The starting design is a 73-residue minibinder that lies against a DUF2225 domain-containing protein from Bacteroidota. Its second helix makes most of the contacts, its third rests on the target's N-terminal strands, and an aspartate-rich loop runs between the two. Structures and outcomes alike are in silico predictions, reflecting a model's view of the interface rather than measurement.

Target sequence: MTKEFSDGYIEFIPELKKYPVASRCGICGRFFFVDKQPVIAQFQHSLVDEFNSAKPLPALSIEELFYMLSTDIITNRHDKIVLHRFILFSFHKFVRYSGKLNFSPQEEILYYENISKLIEILEWPHANPKNYLLLSELYRYKKMWDKSLESLDRVEGHENFKAQIKAACLAGNSAVFFVK

Starting binder sequence: SLKELVEKALQAALKKFKNPEDAFAYAVLKFIRQALGADDDDDDDDDFGINGYDMKEVMDILYSKFMKLKKKQ

Backbone model:
Amino acid sequence: MTKEFSDGYIEFIPELKKYPVASRCGICGRFFFVDKQPVIAQFQHSLVDEFNSAKPLPALSIEELFYMLSTDIITNRHDKIVLHRFILFSFHKFVRYSGKLNFSPQEEILYYENISKLIEILEWPHANPKNYLLLSELYRYKKMWDKSLESLDRVEGHENFKAQIKAACLAGNSAVFFVK
Amino acid sequence: SLKELVEKALQAALKKFKNPEDAFAYAVLKFIRQALGADDDDDDDDDFGINGYDMKEVMDILYSKFMKLKKKQ
Repeated sequence: MTKEFSDGYIEFIPELKKYPVASRCGICGRFFFVDKQPVIAQFQHSLVDEFNSAKPLPALSIEELFYMLSTDIITNRHDKIVLHRFILFSFHKFVRYSGKLNFSPQEEILYYENISKLIEILEWPHANPKNYLLLSELYRYKKMWDKSLESLDRVEGHENFKAQIKAACLAGNSAVFFVK
Repeated sequence: SLKELVEKALQAALKKFKNPEDAFAYAVLKFIRQALGADDDDDDDDDFGINGYDMKEVMDILYSKFMKLKKKQ
């Protein structure tokens, strides 16, 4: 079965193999999106075959993901959004099942900075209506309840999800949650 | 139809990978990249044409098709 969290993260139960969205070449150190590079097709073939098990593509640390944002590999709006969302997922890894935002002071700064940058991108030059649900959640994570509810009121459909986001806002709950 | 789009993506991945688990992981990756982008610029000519579909619905269909494939092995 699939489970969806309020940040858009999808989990499979029972667990299935997943590739990271981005990785780093073990030889040259270059960052890349796993699905976009011609080298990835060759790399994926070696991952499946040669000696009992291919080495997995390494997952990037939060620090590496922030660094990747600063490279010339990231040239367009779509790729910036993807990386900011993957950073958000990485922070939420420790929140999904605990329900607690137990960040160090440094983690907290980076968590909110990442969210603020993502909101800035999504609202420039103006918010696309298809992003109102995501914006509602991003504002909720920042404890900006009124802005969260304002964005939520603009969402068409998704009534079950909207009710859960609204309830979390009214409860002062800024944690990512499993969408029931 | 979304079921046909998802089937096409899974079958394309199955042709590229000897291991069905890798094919599934690749198909998931392609759909995730499209959904996470949340782009104002709806280039409706994307690889699998899933713009406008709910990602959970896409993943439910993909998971269901993959698990049926595994049961027949």

Each trial mutates the template, meaning the best binder so far, and mutations carry forward only where stated.

## Trial 1

Mutations p.Lys16Asn and p.Ala38Asp replace a first-helix lysine without lasting target contact and a loop alanine grazing target Asn131. The variant is predicted to engage the target about as strongly as the template does. Asn16 remains free and Asp38 only brushes target His78, Asn128 and Lys130, probably too lightly to matter.

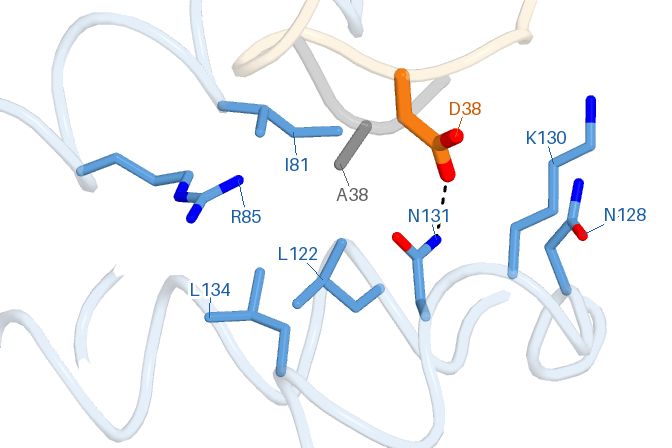
Mutation p.Ala38Asp (old side chain gray, new orange) near target Asn128, Lys130 and Asn131 (blue). These views use one predicted model apiece and draw its polar contacts as dashes; the text counts only contacts that most of the models share.

## Trial 2

Mutations p.Phe17His and p.Phe24Lys replace a loop ring against target Gln44 and a second-helix ring against target Phe12 and Leu16. The binder is expected to bind far less avidly. It cannot be placed reliably; a charge facing that hydrophobic patch is plausibly costly, although His17 may also contribute.

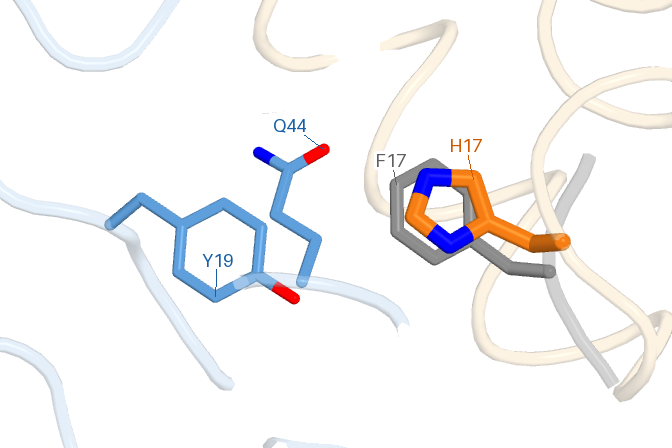
Mutation p.Phe17His, overlaid on the template's pose, near target Tyr19 and Gln44.

## Trial 3

Mutation p.Phe17Ile replaces the ring against target Gln44, while p.Tyr26Gln replaces a second-helix tyrosine skimming target Tyr19 and Asp35. The predicted interaction suffers greatly. Again no dependable pose emerges, suggesting that binder Phe17 matters, though neither trial isolates it.

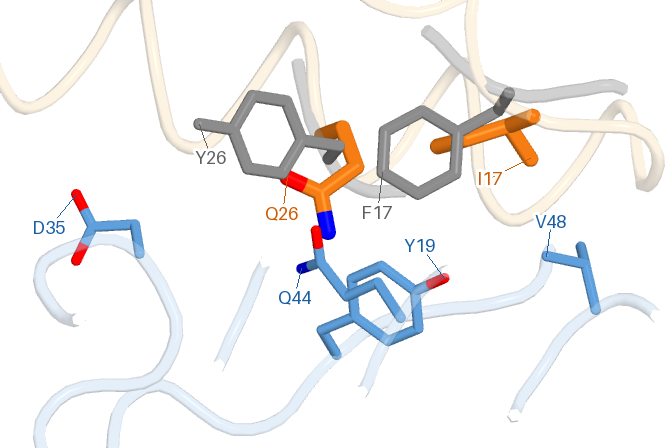
Mutations p.Tyr26Gln and p.Phe17Ile, overlaid on the template's pose, near target Tyr19, Asp35 and Gln44.

## Trial 4

Mutation p.Asp22Leu removes a second-helix carboxylate that pairs with target Lys17 and hydrogen-bonds to Tyr19; p.Lys56His alters a third-helix contact with target Thr2 and Glu4. The modelled variant engages the target less strongly than the template does. Leu22 meets target Phe51 instead, while His56 keeps both partners and adds target Ile10, so the lost carboxylate seems the likelier cause.

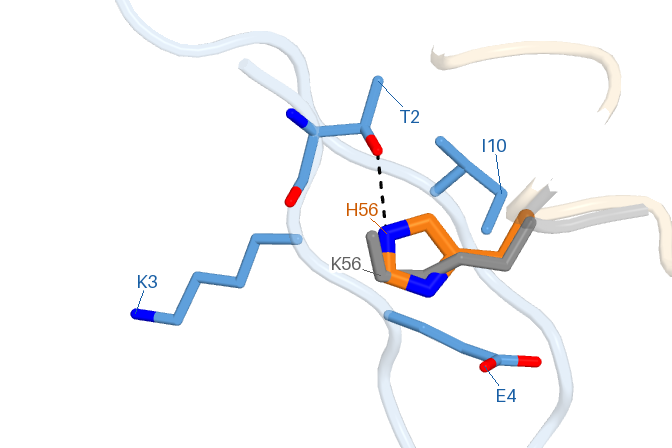
Mutation p.Lys56His near target Thr2, Glu4 and Ile10.

## Trial 5

Mutations p.Tyr26Phe and p.Lys65Leu change the tyrosine skimming target Tyr19 and Asp35 and a third-helix lysine with no steady partner. By prediction, the binder may well bind much as before. Phe26 settles against both target residues, apparently to little benefit, and Leu65 stays unengaged.

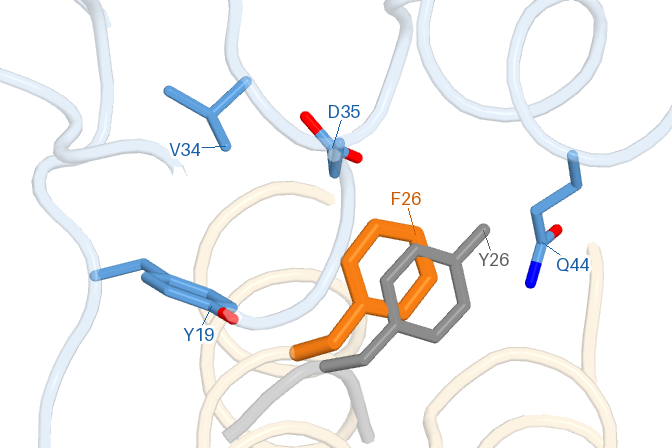
Mutation p.Tyr26Phe near target Tyr19 and Asp35.

## Trial 6

Mutation p.Leu29Phe enlarges a second-helix residue nestled among target Tyr19, Val21, Val34 and Asp35; p.Asp39Ala removes a loop salt bridge to target Arg77. The computed interaction suffers. Phe29 adds target Pro20 and Ala39 makes a backbone hydrogen bond to target Asn131, but binder Lys30 loses its packing against target Asp35. The ring may crowd this site, though the mutations cannot be separated.

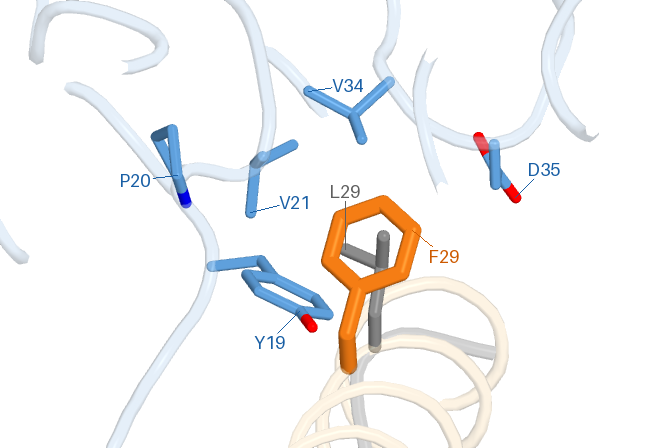
Mutation p.Leu29Phe near target Tyr19, Pro20, Val21 and Val34.

## Trial 7

Mutations p.Ala13Gln and p.Ile32Glu replace an unengaged first-helix alanine and a second-helix isoleucine just reaching target Val21. The variant is predicted to engage the target more strongly than the template does, and both mutations carry forward. Glu32 forms a salt bridge with target Lys18 and rests on target Phe86. These contacts may explain the gain, although Gln13, still without a partner, could act indirectly.

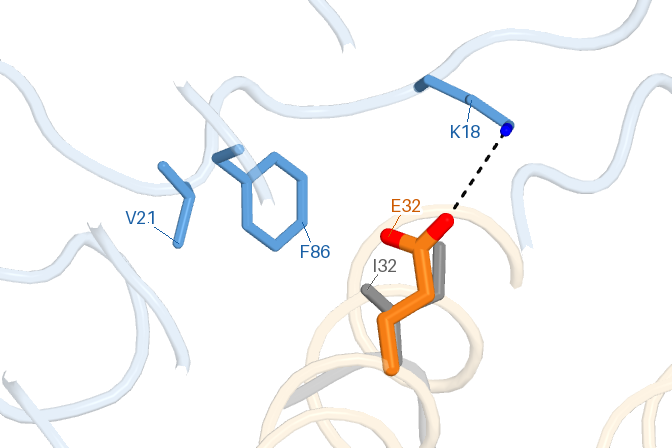
Mutation p.Ile32Glu near target Lys18, Val21 and Phe86.

## Trial 8

Mutations p.Asn19Gln and p.Asp40Glu lengthen loop residues that now graze target Asn52 and Lys130, respectively. The binder is expected to bind about as avidly as before. Gln19 has no lasting contact and Glu40 merely brushes target Asn128 and Lys130, consistent with conservative changes at the periphery.

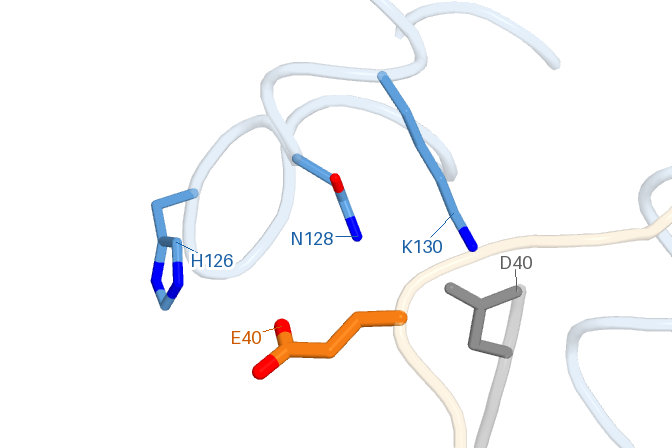
Mutation p.Asp40Glu, with the template overlaid on the new pose, near target Asn128 and Lys130.

## Trial 9

Mutations p.Tyr26Phe and p.Phe66Leu alter a tyrosine now against target Tyr19, Asp35 and Gln44, hydrogen-bonded to the Asp35 backbone, and a third-helix ring on target Leu16. The modelled interaction is essentially unaffected. Phe26 retains target Tyr19 and Asp35, and Leu66 retains target Leu16, suggesting that this packing suffices without the hydrogen bond.

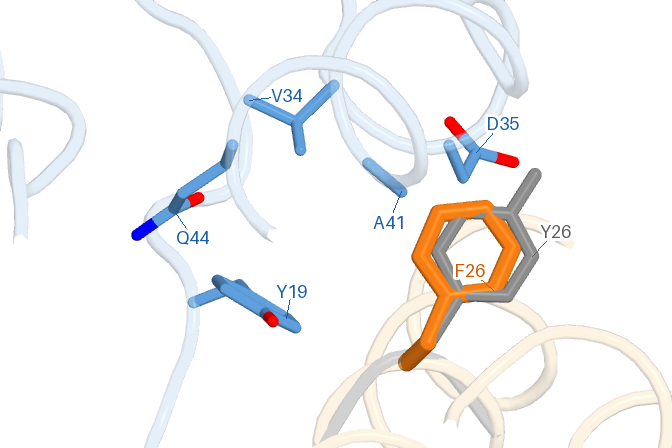
Mutation p.Tyr26Phe near target Tyr19, Asp35 and Gln44.

## Trial 10

Mutation p.Tyr26Ile replaces that same ring against target Tyr19, Asp35 and Gln44; p.Met55Leu changes a third-helix contact with target Ile10. The modelled variant engages the target more strongly than the template does, and both mutations carry forward. Ile26 keeps target Tyr19 and Asp35, and Leu55 keeps Ile10. Binder Glu21 gains target Lys17 and binder Leu29 gains target Tyr19 and Pro20, while Glu32 loses its salt bridge. The branched side chains may seat the helices better, but neither can be credited alone.

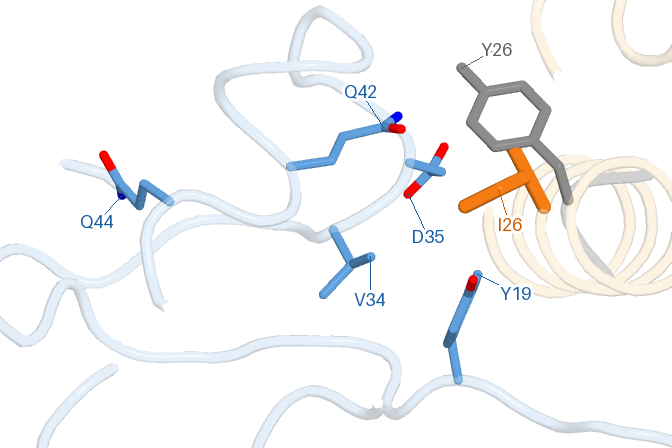
Mutation p.Tyr26Ile near target Tyr19, Asp35 and Gln44.

## Trial 11

Mutations p.Lys16Asn and p.Ala38Asp return, with the lysine now grazing target Val39 and the alanine grazing target His78, Lys130 and Asn131. By prediction, the binder may well bind much as before. Asn16 rests on target Val39, and Asp38 pairs with target Arg77 and Lys130. Binder Asp39 trades Arg77 for Lys130, so the loop may largely be redistributing its charge pairs.

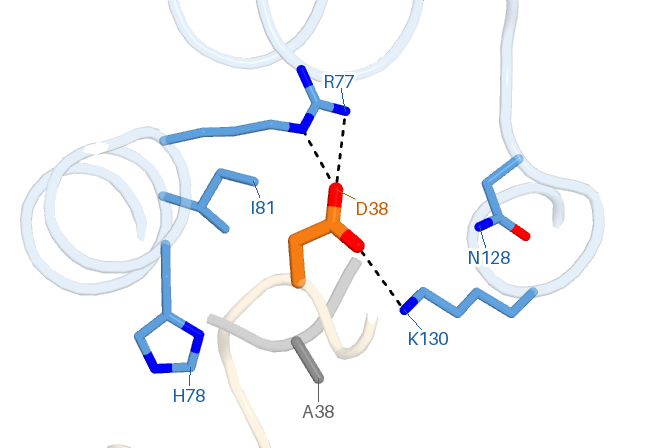
Mutation p.Ala38Asp near target Arg77, Ile81 and Lys130.

## Trial 12

Mutations p.Glu57Asp and p.Leu69Val shorten two third-helix residues lacking persistent target contacts. The predicted interaction is essentially unaffected. Neither replacement finds a partner, which probably explains the tolerance.

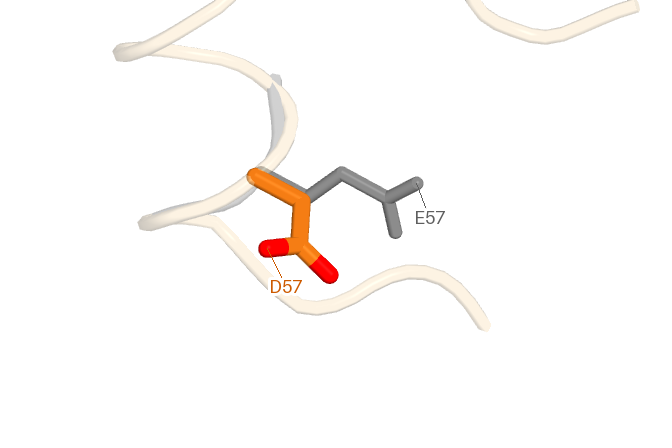
Mutation p.Glu57Asp, with no target residue near enough to draw.

## Trial 13

Mutation p.Lys16Asn, beside target Val39, accompanies p.Tyr63Leu, replacing a third-helix tyrosine that contacts target Met1, Phe12 and Leu16 and hydrogen-bonds to the Met1 and Ile13 backbone. The variant is computed to engage the target about as strongly as the template does. Leu63 keeps only the Met1 and Phe12 packing, while Asn16 makes a backbone hydrogen bond to target His45. The tyrosine's bonds appear either dispensable or compensated.

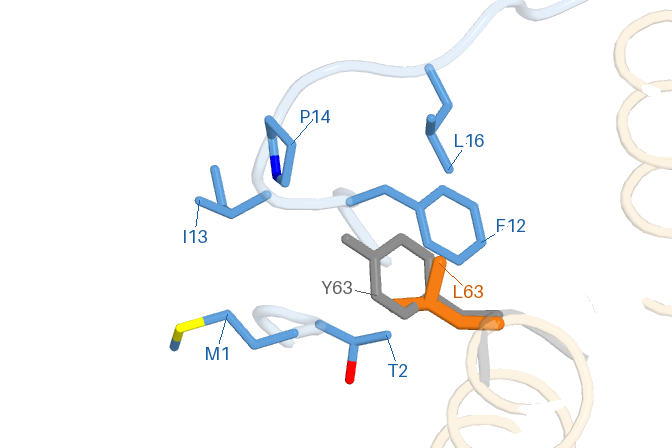
Mutation p.Tyr63Leu near target Met1, Phe12, Ile13 and Leu16.

## Trial 14

Mutations p.Lys16Arg and p.Asp39Asn change the lysine skimming target Val39 and neutralize an aspartate that pairs with target Arg77 and touches Ile81. The binder is expected to bind about as avidly as before. Arg16 leans on Val39 and Asn39 makes a backbone hydrogen bond to target Asn131. Binder Asp40 takes over the salt bridge, plausibly covering the loss.

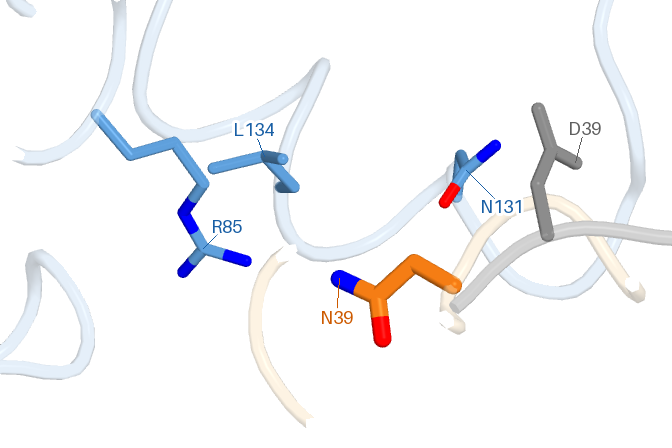
Mutation p.Asp39Asn, with the template overlaid on the new pose, near target Arg85 and Asn131.

## Trial 15

Mutations p.Lys16Asn and p.Asp42Leu replace the lysine brushing target Val39 and a loop aspartate brushing target His78. The computed interaction is essentially unaffected. Both replacements sit more closely against those partners, but such peripheral packing seems to add little.

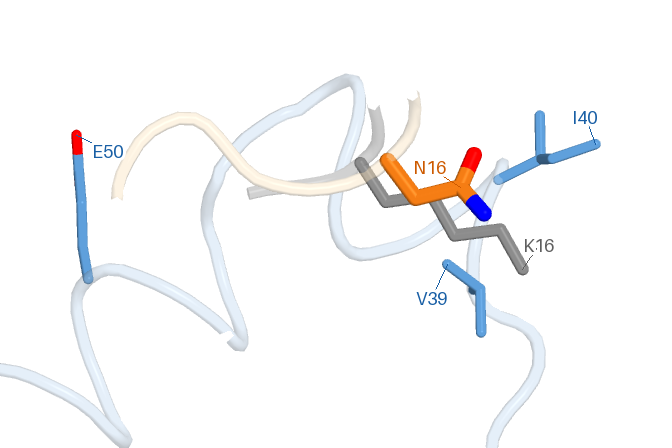
Mutation p.Lys16Asn near target Val39, Ile40 and Glu50.

## Trial 16

Mutations p.Gln34Met and p.Gly37Ser alter the second helix's end, where both residues graze target His78 and the glycine also approaches target Ile81 and Val82. The variant is predicted to engage the target less strongly than the template does. Met34 holds no contact, Ser37 presses on His78, and binder Asp40 loses its packing against target Asn128. Glycine's small size or flexibility may suit this junction, though Met34 could share responsibility.

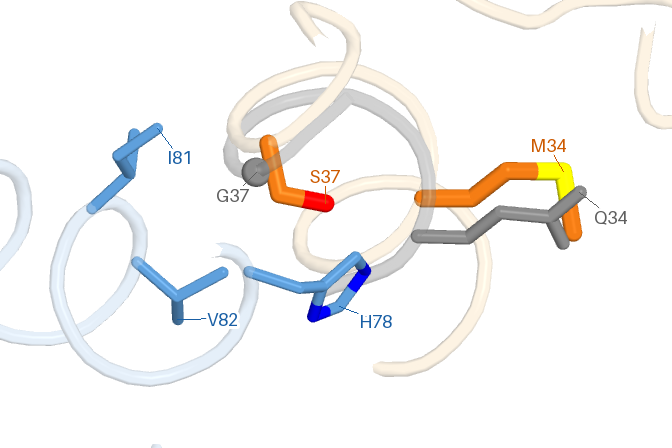
Mutations p.Gly37Ser and p.Gln34Met near target His78, Ile81 and Val82.

## Trial 17

Mutations p.Ile26Glu and p.Asp39Tyr replace the isoleucine on target Tyr19 and Asp35 and the aspartate on target Arg77 and Ile81. By prediction, the binder may well bind much as before. Glu26 keeps only Asp35, while Tyr39 lies against target Ile81 and Leu122. The packing gained in trial 10 disappears but binder Glu32 regains target Lys18, so the changes may offset one another.

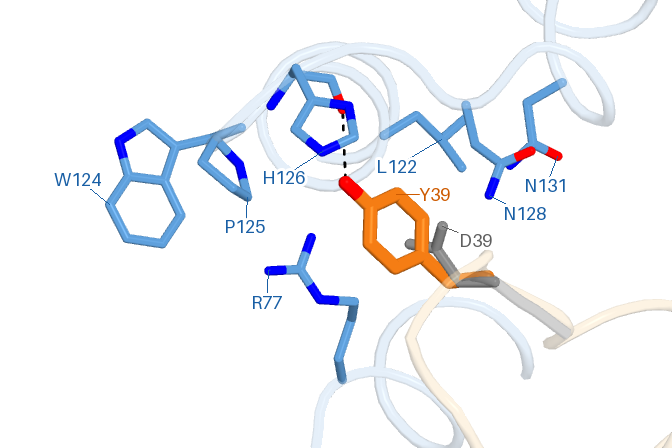
Mutation p.Asp39Tyr near target Arg77, Leu122 and Trp124.

## What the predictions favor

The best design is that of trial 10, carrying p.Ala13Gln, p.Tyr26Ile, p.Ile32Glu and p.Met55Leu. Its interface is confidently modelled, and its predicted binding is far better than the starting design's.

Final binder sequence: SLKELVEKALQAQLKKFKNPEDAFAIAVLKFERQALGADDDDDDDDDFGINGYDLKEVMDILYSKFMKLKKKQ

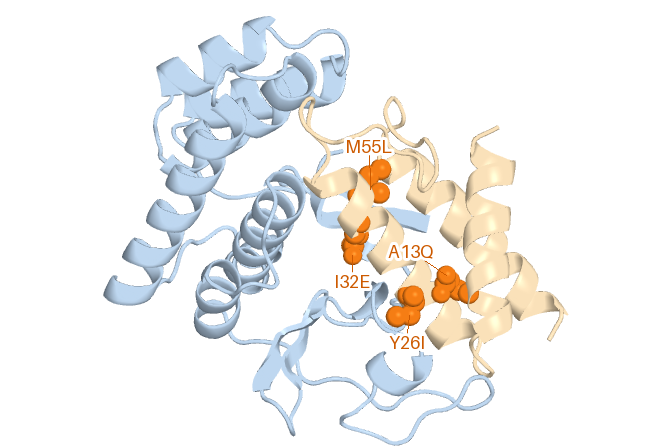
The final complex, with the target pale blue, the binder pale orange and side chains differing from the start as orange spheres.

The predictions favor a hydrophobic binder face: Phe24, Val28, Leu55, Met59, Tyr63 and Phe66 over target Ile10, Phe12 and Leu16; Leu29 against target Tyr19, Val21 and Val34; and Leu36 against target Phe86 and Phe89. Charge pairs border it, joining binder Asp22 to target Lys17, binder Arg33 to target Asp35, and the acidic loop to target Arg77. Within the binder, Glu32 with Gln13 is favored, as is Ile26 with Leu55, while leucine suffices at 63 or 66 and positions 16 and 39 accept varied side chains.

Because all mutations come in pairs, the cautions remain inferences. The predictions argue against replacing binder Phe17, placing a positive charge at 24, removing the carboxylate at 22, enlarging Leu29, or changing Gln34 and Gly37 together.